The target is a helix-turn-helix domain-containing protein from Streptosporangiaceae.

Target sequence: MKPTNRSDRVRVRRHTCECKATIYELCAAGGLLFIRRTTRGKKLEIRETERLIAPRMEELWVRLLSGEVH

Starting binder sequence: MKERERLLKLFKKHVKILKGFSSAKDAWAYMSKRYKYINAAYDSDGGILKVWKLEKGARLLLNSKDDRLKSIYLVKRKYNFKFVNN

Here is the predicted structure of the unmutated complex.
């Protein structure tokens, strides 16, 4: 039985290729955006940025994909 | 501001060529023939953002939907140039 999505309220709007060990997702919740990084390995590691307005997160997303974000 | 001018000229050069493609796949092929393809991201609405490595650490990004280019970016350090295709 699947849980309902209403309690989650997070939507994934963009993601990098699932073929790689590390996947980035641009997520939306409550009118703000954040980036979630998931790394698959012996342990599943998940990290998230703070939540910011869309223009700020869009710029971060582009820089992340270009390799300019640490 | 010598590096900014160089990057802007490089950006304008690629935009002039790339905006001439009617198909995003053809633009991707053009870029991959010349540069190393390094990354992609996918939008829930079917958008695709692809990234290539240019000389001296610059990156060129192509955003597309329905096989049409929507925007082109050139990024290096603090510089981020964007062209929006109509």
């Amino acid at each position: 039985m699947k849980p309902t999505n209403r309690s989650d309220r997070v939507r994934v709007r963009r993601h990098t290729c699932e073929c790689k060990a590390t996947i980035y997702e641009l997520c939306a919740a409550g009118g703000l955006l954040f980036i979630r990084r998931t790394t698959r390995g012996k342990k599943l590691e998940i990290r998230e940025t703070e939540r910011l307005i869309a223009p700020r997160m869009e710029e971060l997303w582009v820089r992340l994909l270009s390799g300019e974000v640490h | 501001m010598k590096e900014r001018e160089r990057l802007l000229k490089l950006f304008k050069k690629h935009v002039k060529i790339l905006k001439g493609f009617s198909s995003a796949k053809d633009a991707w092929a053009y870029m991959s023939k010349r540069y190393k393809y390094i990354n992609a991201a996918y939008d829930s609405d079917g958008g695709i953002l692809k990234v290539w490595k240019l000389e001296k650490g610059a990156r060129l990004l192509l955003n597309s939907k329905d096989d049409r280019l929507k925007s082109i970016y050139l990024v290096k350090r603090k510089y981020n140039f964007k062209f929006v295709n109509n």

All structures and binding outcomes described here are computational predictions, and none has been measured.

## Round 1: positions 43 and 76

In the binder, we change aspartate 43 to lysine and lysine 76 to arginine. Asp43 forms a salt bridge with the target's Arg14, while Lys76 only grazes the target's Glu68.

The pair is predicted to be damaging, so the starting design remains the parent sequence. The variant has no reliable docked structure. A positive charge facing Arg14 is a plausible culprit, although the two mutations are not tested apart.

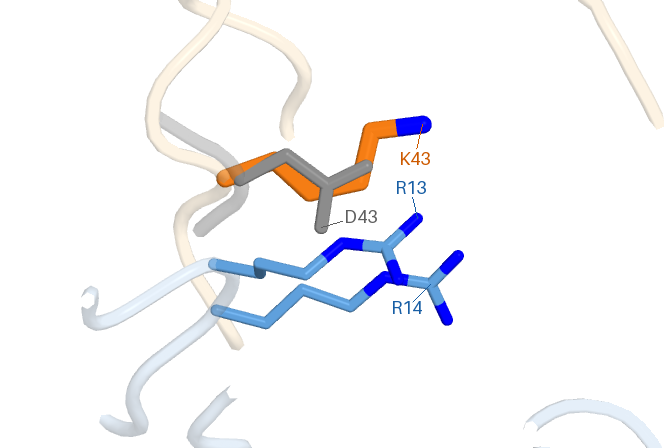
Aspartate 43 to lysine, with the old side chain in gray, the new one in orange, and the target's Arg13 and Arg14 in blue. Only one of the repeated predictions is pictured each time, with dashes for its possible hydrogen bonds; only those that persist from model to model count as bonds in the text.

## Round 2: positions 41, 76 and 78

This round changes alanine 41 to valine, lysine 76 to arginine and lysine 78 to tryptophan. Ala41, on the binder's first strand, nestles against the target's Thr16, Trp61 and Leu65. Lys76 skims target Glu68, and the backbone of Lys78 hydrogen-bonds to target Arg63.

The predicted effect is negative, and none is kept. The binder's placement becomes uncertain. Branched valine may crowd the space around Ala41, but either of the other mutations could contribute.

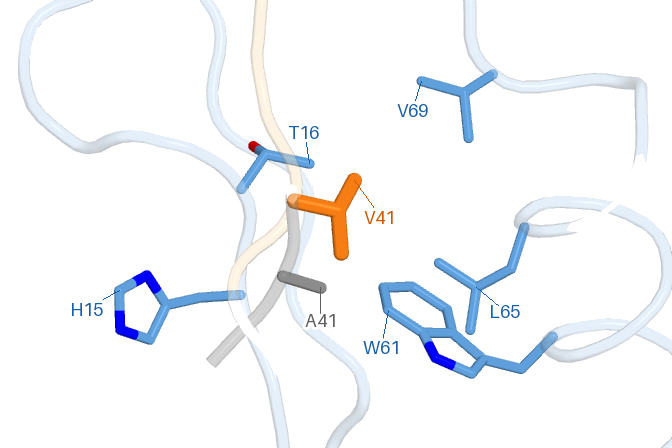
Alanine 41 to valine, among the target's Thr16, Trp61 and Leu65.

## Round 3: position 59

We mutate arginine 59 to proline in the binder's third strand. The arginine rests on the target's Ser66 and hydrogen-bonds to its backbone.

This is predicted to destabilize the complex severely and is dropped. No convincing binding mode remains. Proline cannot replace that hydrogen bond and, lacking an amide hydrogen, probably disturbs the strand as well.

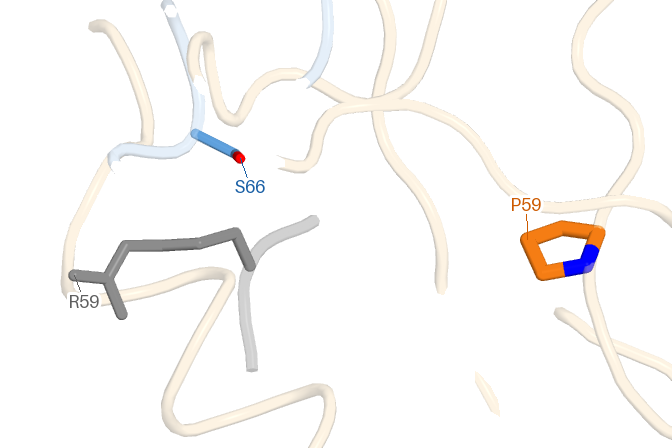
Arginine 59 to proline beside target Ser66, with the variant overlaid on the parent's pose.

## Round 4: position 80

The mutation is asparagine 80 to leucine, in the binder's fifth strand. Asn80 hardly reaches the target's helical residues Glu59 and Arg63.

Leucine is predicted to be advantageous and enters the parent sequence. It now lies against both residues. Glutamate and arginine have nonpolar stems beneath their charged tips, which likely suit leucine better than a polar amide.

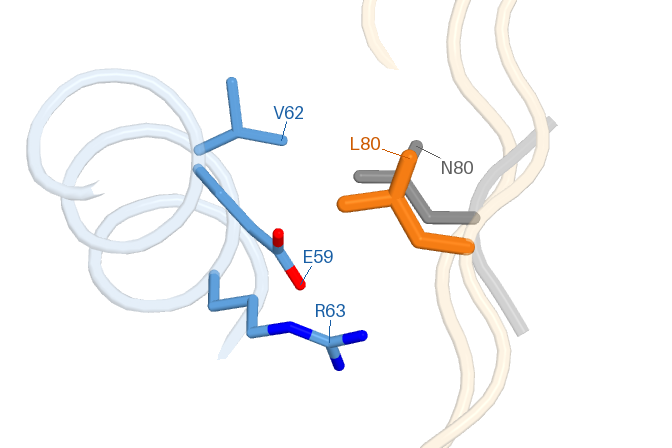
Asparagine 80 to leucine, with the target's Glu59, Val62 and Arg63.

## Round 5: positions 40 and 41

Here we change alanine 40 to methionine and alanine 41 to leucine. Ala40 brushes the target's Thr16 and Cys17, while Ala41 sits against its Thr16, Trp61 and Leu65.

The predicted effect is strongly negative, and the parent sequence stands. There is no dependable interface to inspect, but I suspect leucine is too large for the spot where the target's strand and helix meet. Methionine's share is unknown.

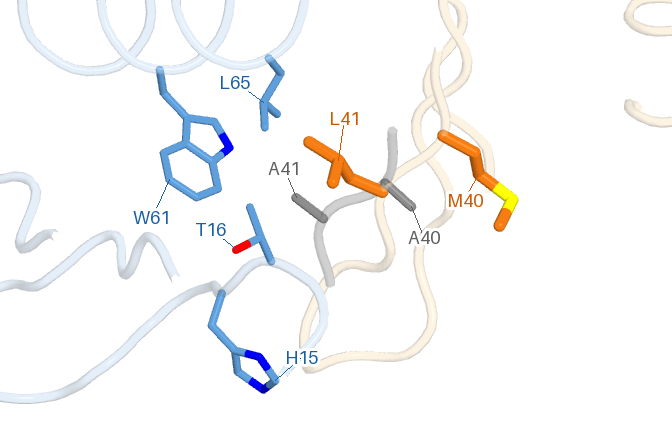
Alanine 41 to leucine and alanine 40 to methionine, near the target's Thr16, Trp61 and Leu65.

## Round 6: position 41

A single mutation, alanine 41 to tryptophan, replaces the methyl group that touches the target's Thr16, Trp61 and Leu65.

It is predicted to be highly damaging and is discarded. The binder no longer docks convincingly, and this time position 41 alone is responsible. The indole ring probably cannot fit without pushing the binder's first strand off the target.

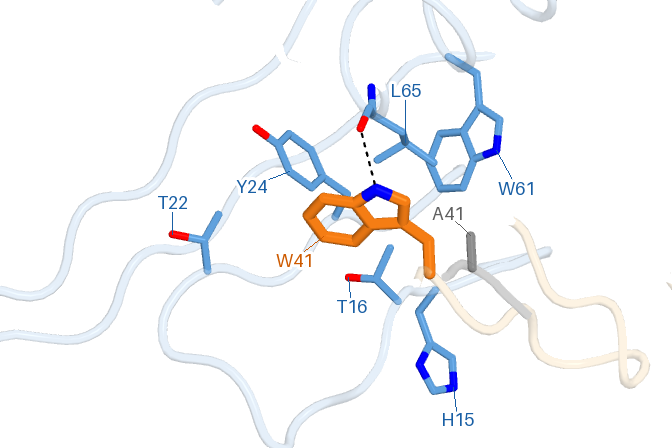
Alanine 41 to tryptophan, with target residues including Thr16, Tyr24, Trp61 and Leu65.

## Round 7: positions 40 and 49

We change alanine 40 to leucine and leucine 49 to methionine. Ala40 makes glancing contact with the target's Thr16 and Cys17, and Leu49, on the binder's second strand, leans on target Leu65.

Together they are predicted to stabilize the complex, and both are carried forward. Leu40 makes a main-chain hydrogen bond with target Cys17, and Met49 stays on Leu65. The binder's Ser44 gains a hydrogen bond to the backbone of target Arg13, while its Ala41 and Tyr42 lose their packing against target Trp61 and Cys17, respectively. The first strand seems to settle a little differently, but this round cannot say which mutation matters.

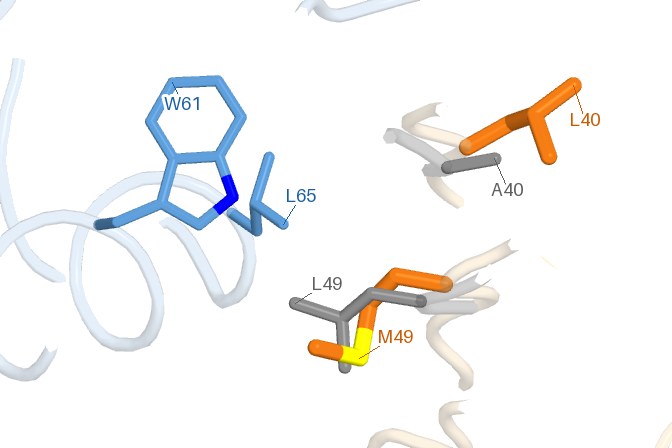
Alanine 40 to leucine and leucine 49 to methionine, with the target's Trp61 and Leu65.

## Round 8: positions 39 and 59

The mutations are asparagine 39 to glutamine and arginine 59 to lysine. Asn39 hydrogen-bonds to the backbone of target Leu65, and Arg59 to that of target Ser66.

The combination is predicted to destabilize the complex greatly and is set aside. Its bound arrangement is unresolved. Glutamine's extra methylene may carry the amide past its backbone partner, though the lysine could also play a part.

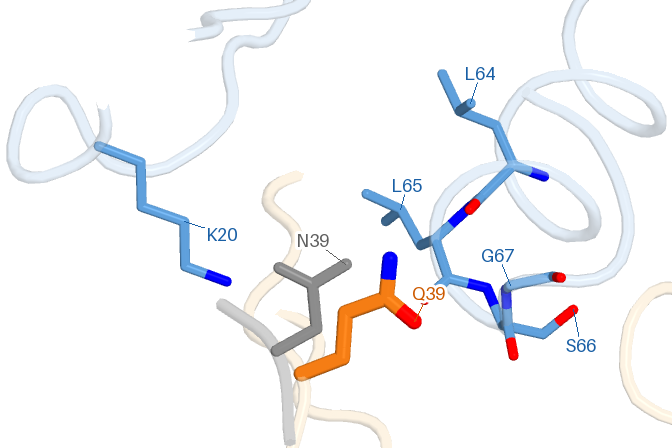
Asparagine 39 to glutamine, overlaid on the parent's pose near the target's Lys20, Leu65 and Ser66.

## Round 9: positions 40, 41 and 79

We change leucine 40 to glutamine, alanine 41 to leucine and tyrosine 79 to phenylalanine. Leu40 pairs with the backbone of target Cys17, Ala41 contacts target Thr16 and Leu65, and Tyr79 just reaches target Arg63.

The set is predicted to be very damaging, leaving the parent sequence unchanged. No trustworthy complex emerges. Leu41 is shared with round 5, so crowding is again my leading explanation, although it is not isolated.

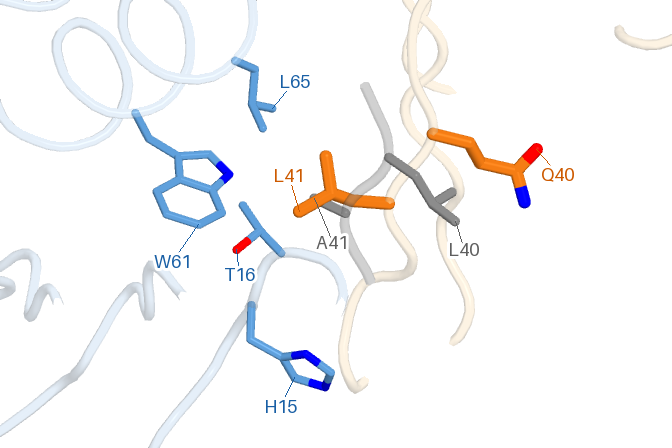
Alanine 41 to leucine and leucine 40 to glutamine, beside the target's Thr16, Trp61 and Leu65.

## Round 10: positions 53, 59 and 62

This round changes lysine 53 to proline, arginine 59 to lysine and leucine 62 to valine. The binder's Lys53 and Leu62 have no consistent contact with the target, while Arg59 touches target Ser66 and bonds to its backbone.

The predicted effect is positive, and all three join the parent sequence. Lys59 still rests on Ser66 but without the hydrogen bond, the other two remain off the interface, and the binder's Leu61 gains contact with target Leu65. A small adjustment of the binder's sheet is possible, but the contacts do not clearly explain the gain. Since lysine is acceptable here, Gln39 becomes the likelier problem in round 8.

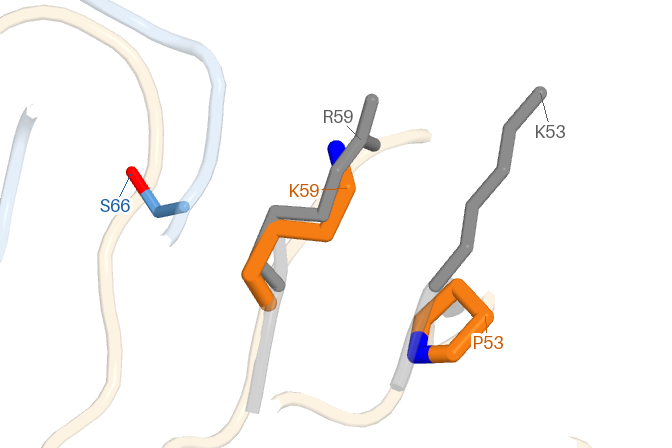
Arginine 59 to lysine and lysine 53 to proline, with target Ser66.

## Round 11: position 40

We return leucine 40 to alanine. The leucine's main chain is hydrogen-bonded to target Cys17.

The reversal is predicted to be tolerated, with essentially no change, and the parent sequence retains Leu40. The Cys17 bond and the added bond from binder Ser44 to target Arg13 disappear, while binder Ala41 and Tyr42 pick up packing on target Trp61 and Thr16, respectively. These arrangements appear about equivalent, which hints that Met49 mattered more in round 7.

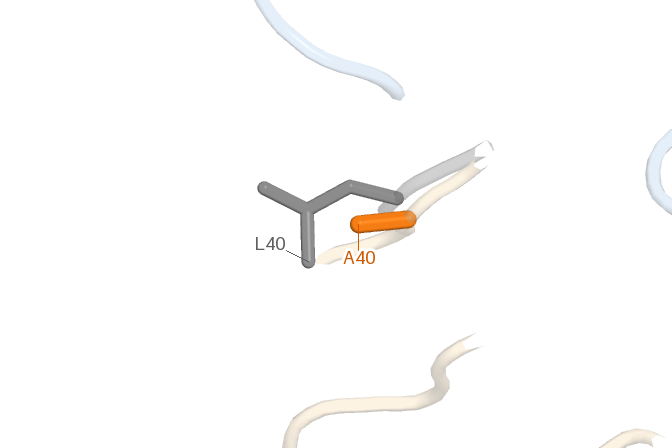
Leucine 40 to alanine, with no target residue near enough to show.

## Round 12: positions 43 and 44

We change aspartate 43 to lysine and serine 44 to glutamine. Asp43 is salt-bridged to target Arg14, and Ser44 holds the backbone of target Arg13 through both its main chain and its hydroxyl.

A strongly negative effect is predicted, so neither is kept. The salt bridge and those hydrogen bonds vanish. Lys43 merely grazes Arg13, and Gln44 skims the target's Val12 and Arg13. As in round 1, lysine is probably repelled by this arginine-rich stretch, and glutamine may be too long to stand in for serine.

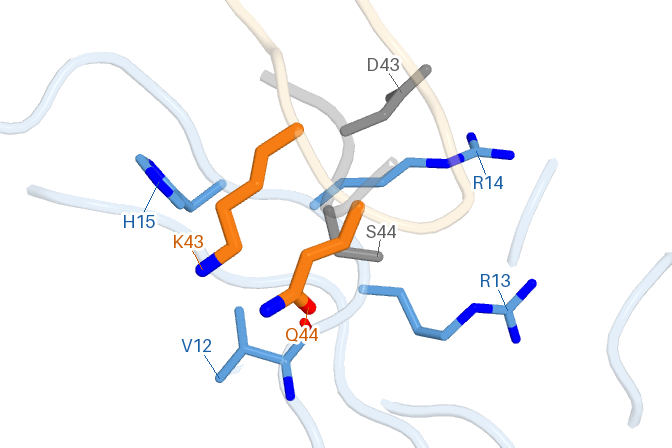
Serine 44 to glutamine and aspartate 43 to lysine, along the target's Val12, Arg13, Arg14 and His15.

## Round 13: positions 41, 59 and 77

The mutations are alanine 41 to tryptophan, lysine 59 to asparagine and arginine 77 to glutamine. Ala41 touches target Leu65, Lys59 touches target Ser66, and the backbone of Arg77 bonds to target Arg63.

They are predicted to destabilize the complex severely and are dropped. The binder cannot be placed with confidence. Trp41 was enough to do this in round 6, so we learn little about the other two.

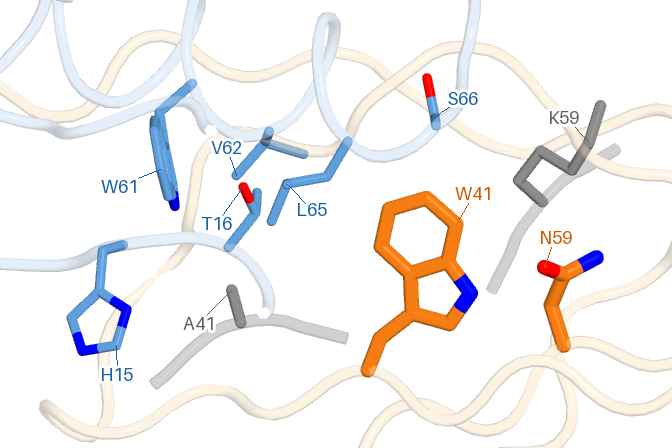
Alanine 41 to tryptophan and lysine 59 to asparagine, overlaid on the parent's pose near the target's Trp61, Leu65 and Ser66.

## Round 14: positions 41 and 75

We change alanine 41 to serine and valine 75 to serine. Ala41 lies against target Leu65, and Val75 against target Ser66.

The pair is predicted to be tolerated but about neutral, so the parent sequence stays. Ser41 keeps the Leu65 contact and both touches and hydrogen-bonds to target Trp61. Ser75 makes only faint contacts, binder Leu80 slips off target Arg63, and binder Ser44 loses its added bond to target Arg13. Serine is apparently small enough for position 41, and its gains may offset these losses.

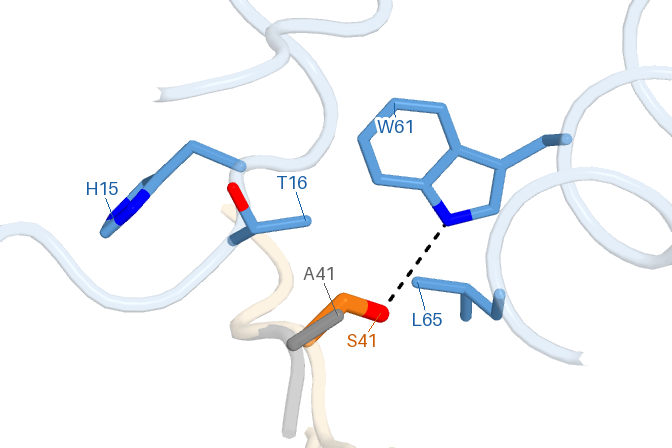
Alanine 41 to serine, among the target's Thr16, Trp61 and Leu65.

## Round 15: positions 41 and 80

Here we mutate alanine 41 to leucine and leucine 80 to tryptophan. Ala41 contacts the target's Leu65, and Leu80 its Glu59 and Arg63.

This variant is predicted to be highly damaging and is rejected. It yields no credible bound structure. Every variant carrying Leu41 has fared this way, which supports crowding and leaves the effect of Trp80 open.

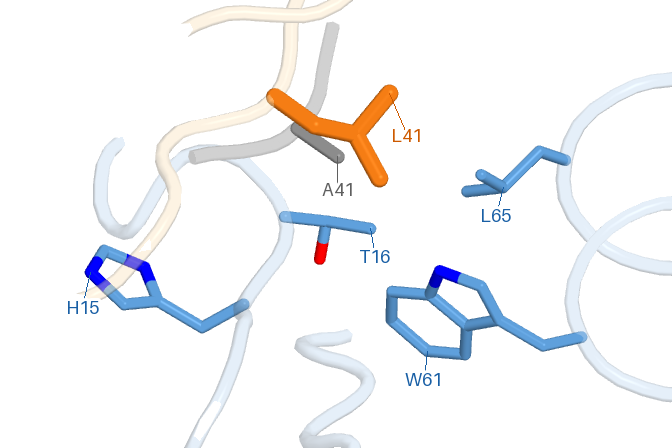
Alanine 41 to leucine, with the target's His15, Thr16, Trp61 and Leu65.

## Round 16: positions 40, 42 and 51

We change leucine 40 to serine, tyrosine 42 to arginine and valine 51 to leucine. Leu40 pairs with the backbone of target Cys17, Tyr42 both pairs with and lies against target His15, and Val51 rests on target Leu65.

The predicted effect is large and negative, and none is adopted. Arg42 preserves the His15 contacts, but Ser40 loses the Cys17 bond and Leu51 scarcely meets Leu65. Losing that bond was harmless in round 11, so I would look to poorer packing at 51 or the added positive charge near the target's arginines.

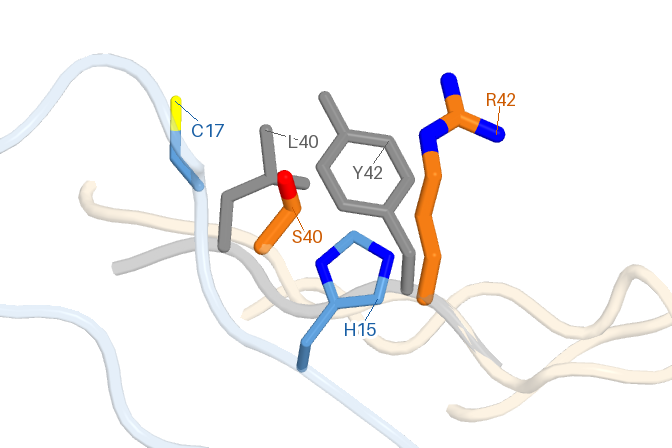
Tyrosine 42 to arginine and leucine 40 to serine, beside the target's His15 and Cys17.

## Round 17: position 64

The mutation is serine 64 to alanine, in the binder's third strand, where the serine has no lasting contact with the target.

It is predicted to be neutral, and the parent sequence keeps serine. Alanine also stays clear of the interface, which probably explains the lack of effect.

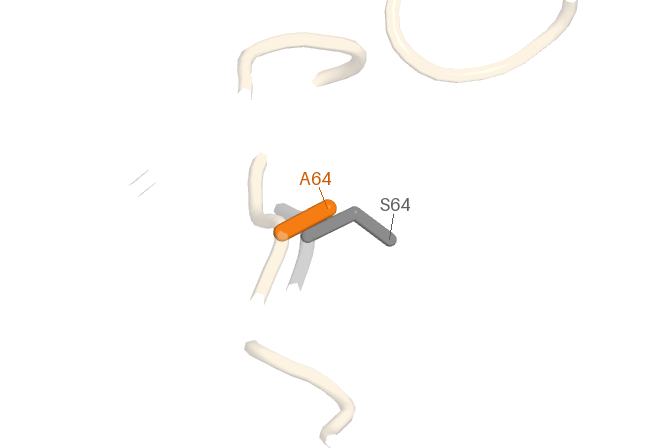
Serine 64 to alanine, with no target residue close enough to draw.

## The resulting design

The best design is the one from round 10, predicted to bind far better than the start. It carries Leu40, Met49, Pro53, Lys59, Val62 and Leu80.

Final binder sequence: MKERERLLKLFKKHVKILKGFSSAKDAWAYMSKRYKYINLAYDSDGGIMKVWPLEKGAKLLVNSKDDRLKSIYLVKRKYLFKFVNN

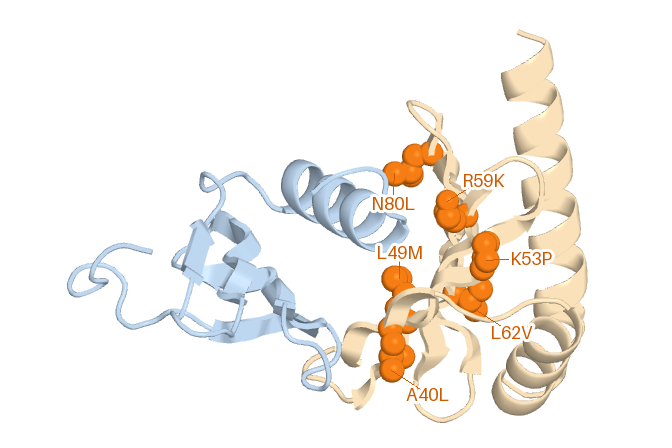
The whole final complex, with the target in pale blue, the binder in pale orange and side chains that differ from the start as orange spheres.

## What this target wants

The predictions favor a binder whose first strand pairs with the target's backbone from Arg13 to Cys17. Along that edge they favor an acidic residue at 43 facing target Arg14, serine at 44 and tyrosine at 42, though these were only changed alongside other positions. Position 40 accepts alanine or leucine. The clearest preference is for a small side chain at 41, alanine or serine, since every variant with valine, leucine or tryptophan there is predicted to be damaging.

Against the target's helix, the favored surface is largely nonpolar. The binder's Met49, Val51 and Leu61 gather around target Leu65, Leu61 and Tyr73 cover target Val62, Val75 meets target Ser66, and Leu80 lies across target Glu59 and Arg63. The short amide of binder Asn39 and the binder's backbone at 77 and 78 add hydrogen bonds, and position 59 can be arginine or lysine. The predictions argue against bulk at 41 and proline at 59 and, less directly, against a longer amide at 39 or positive charge at 42 and 43.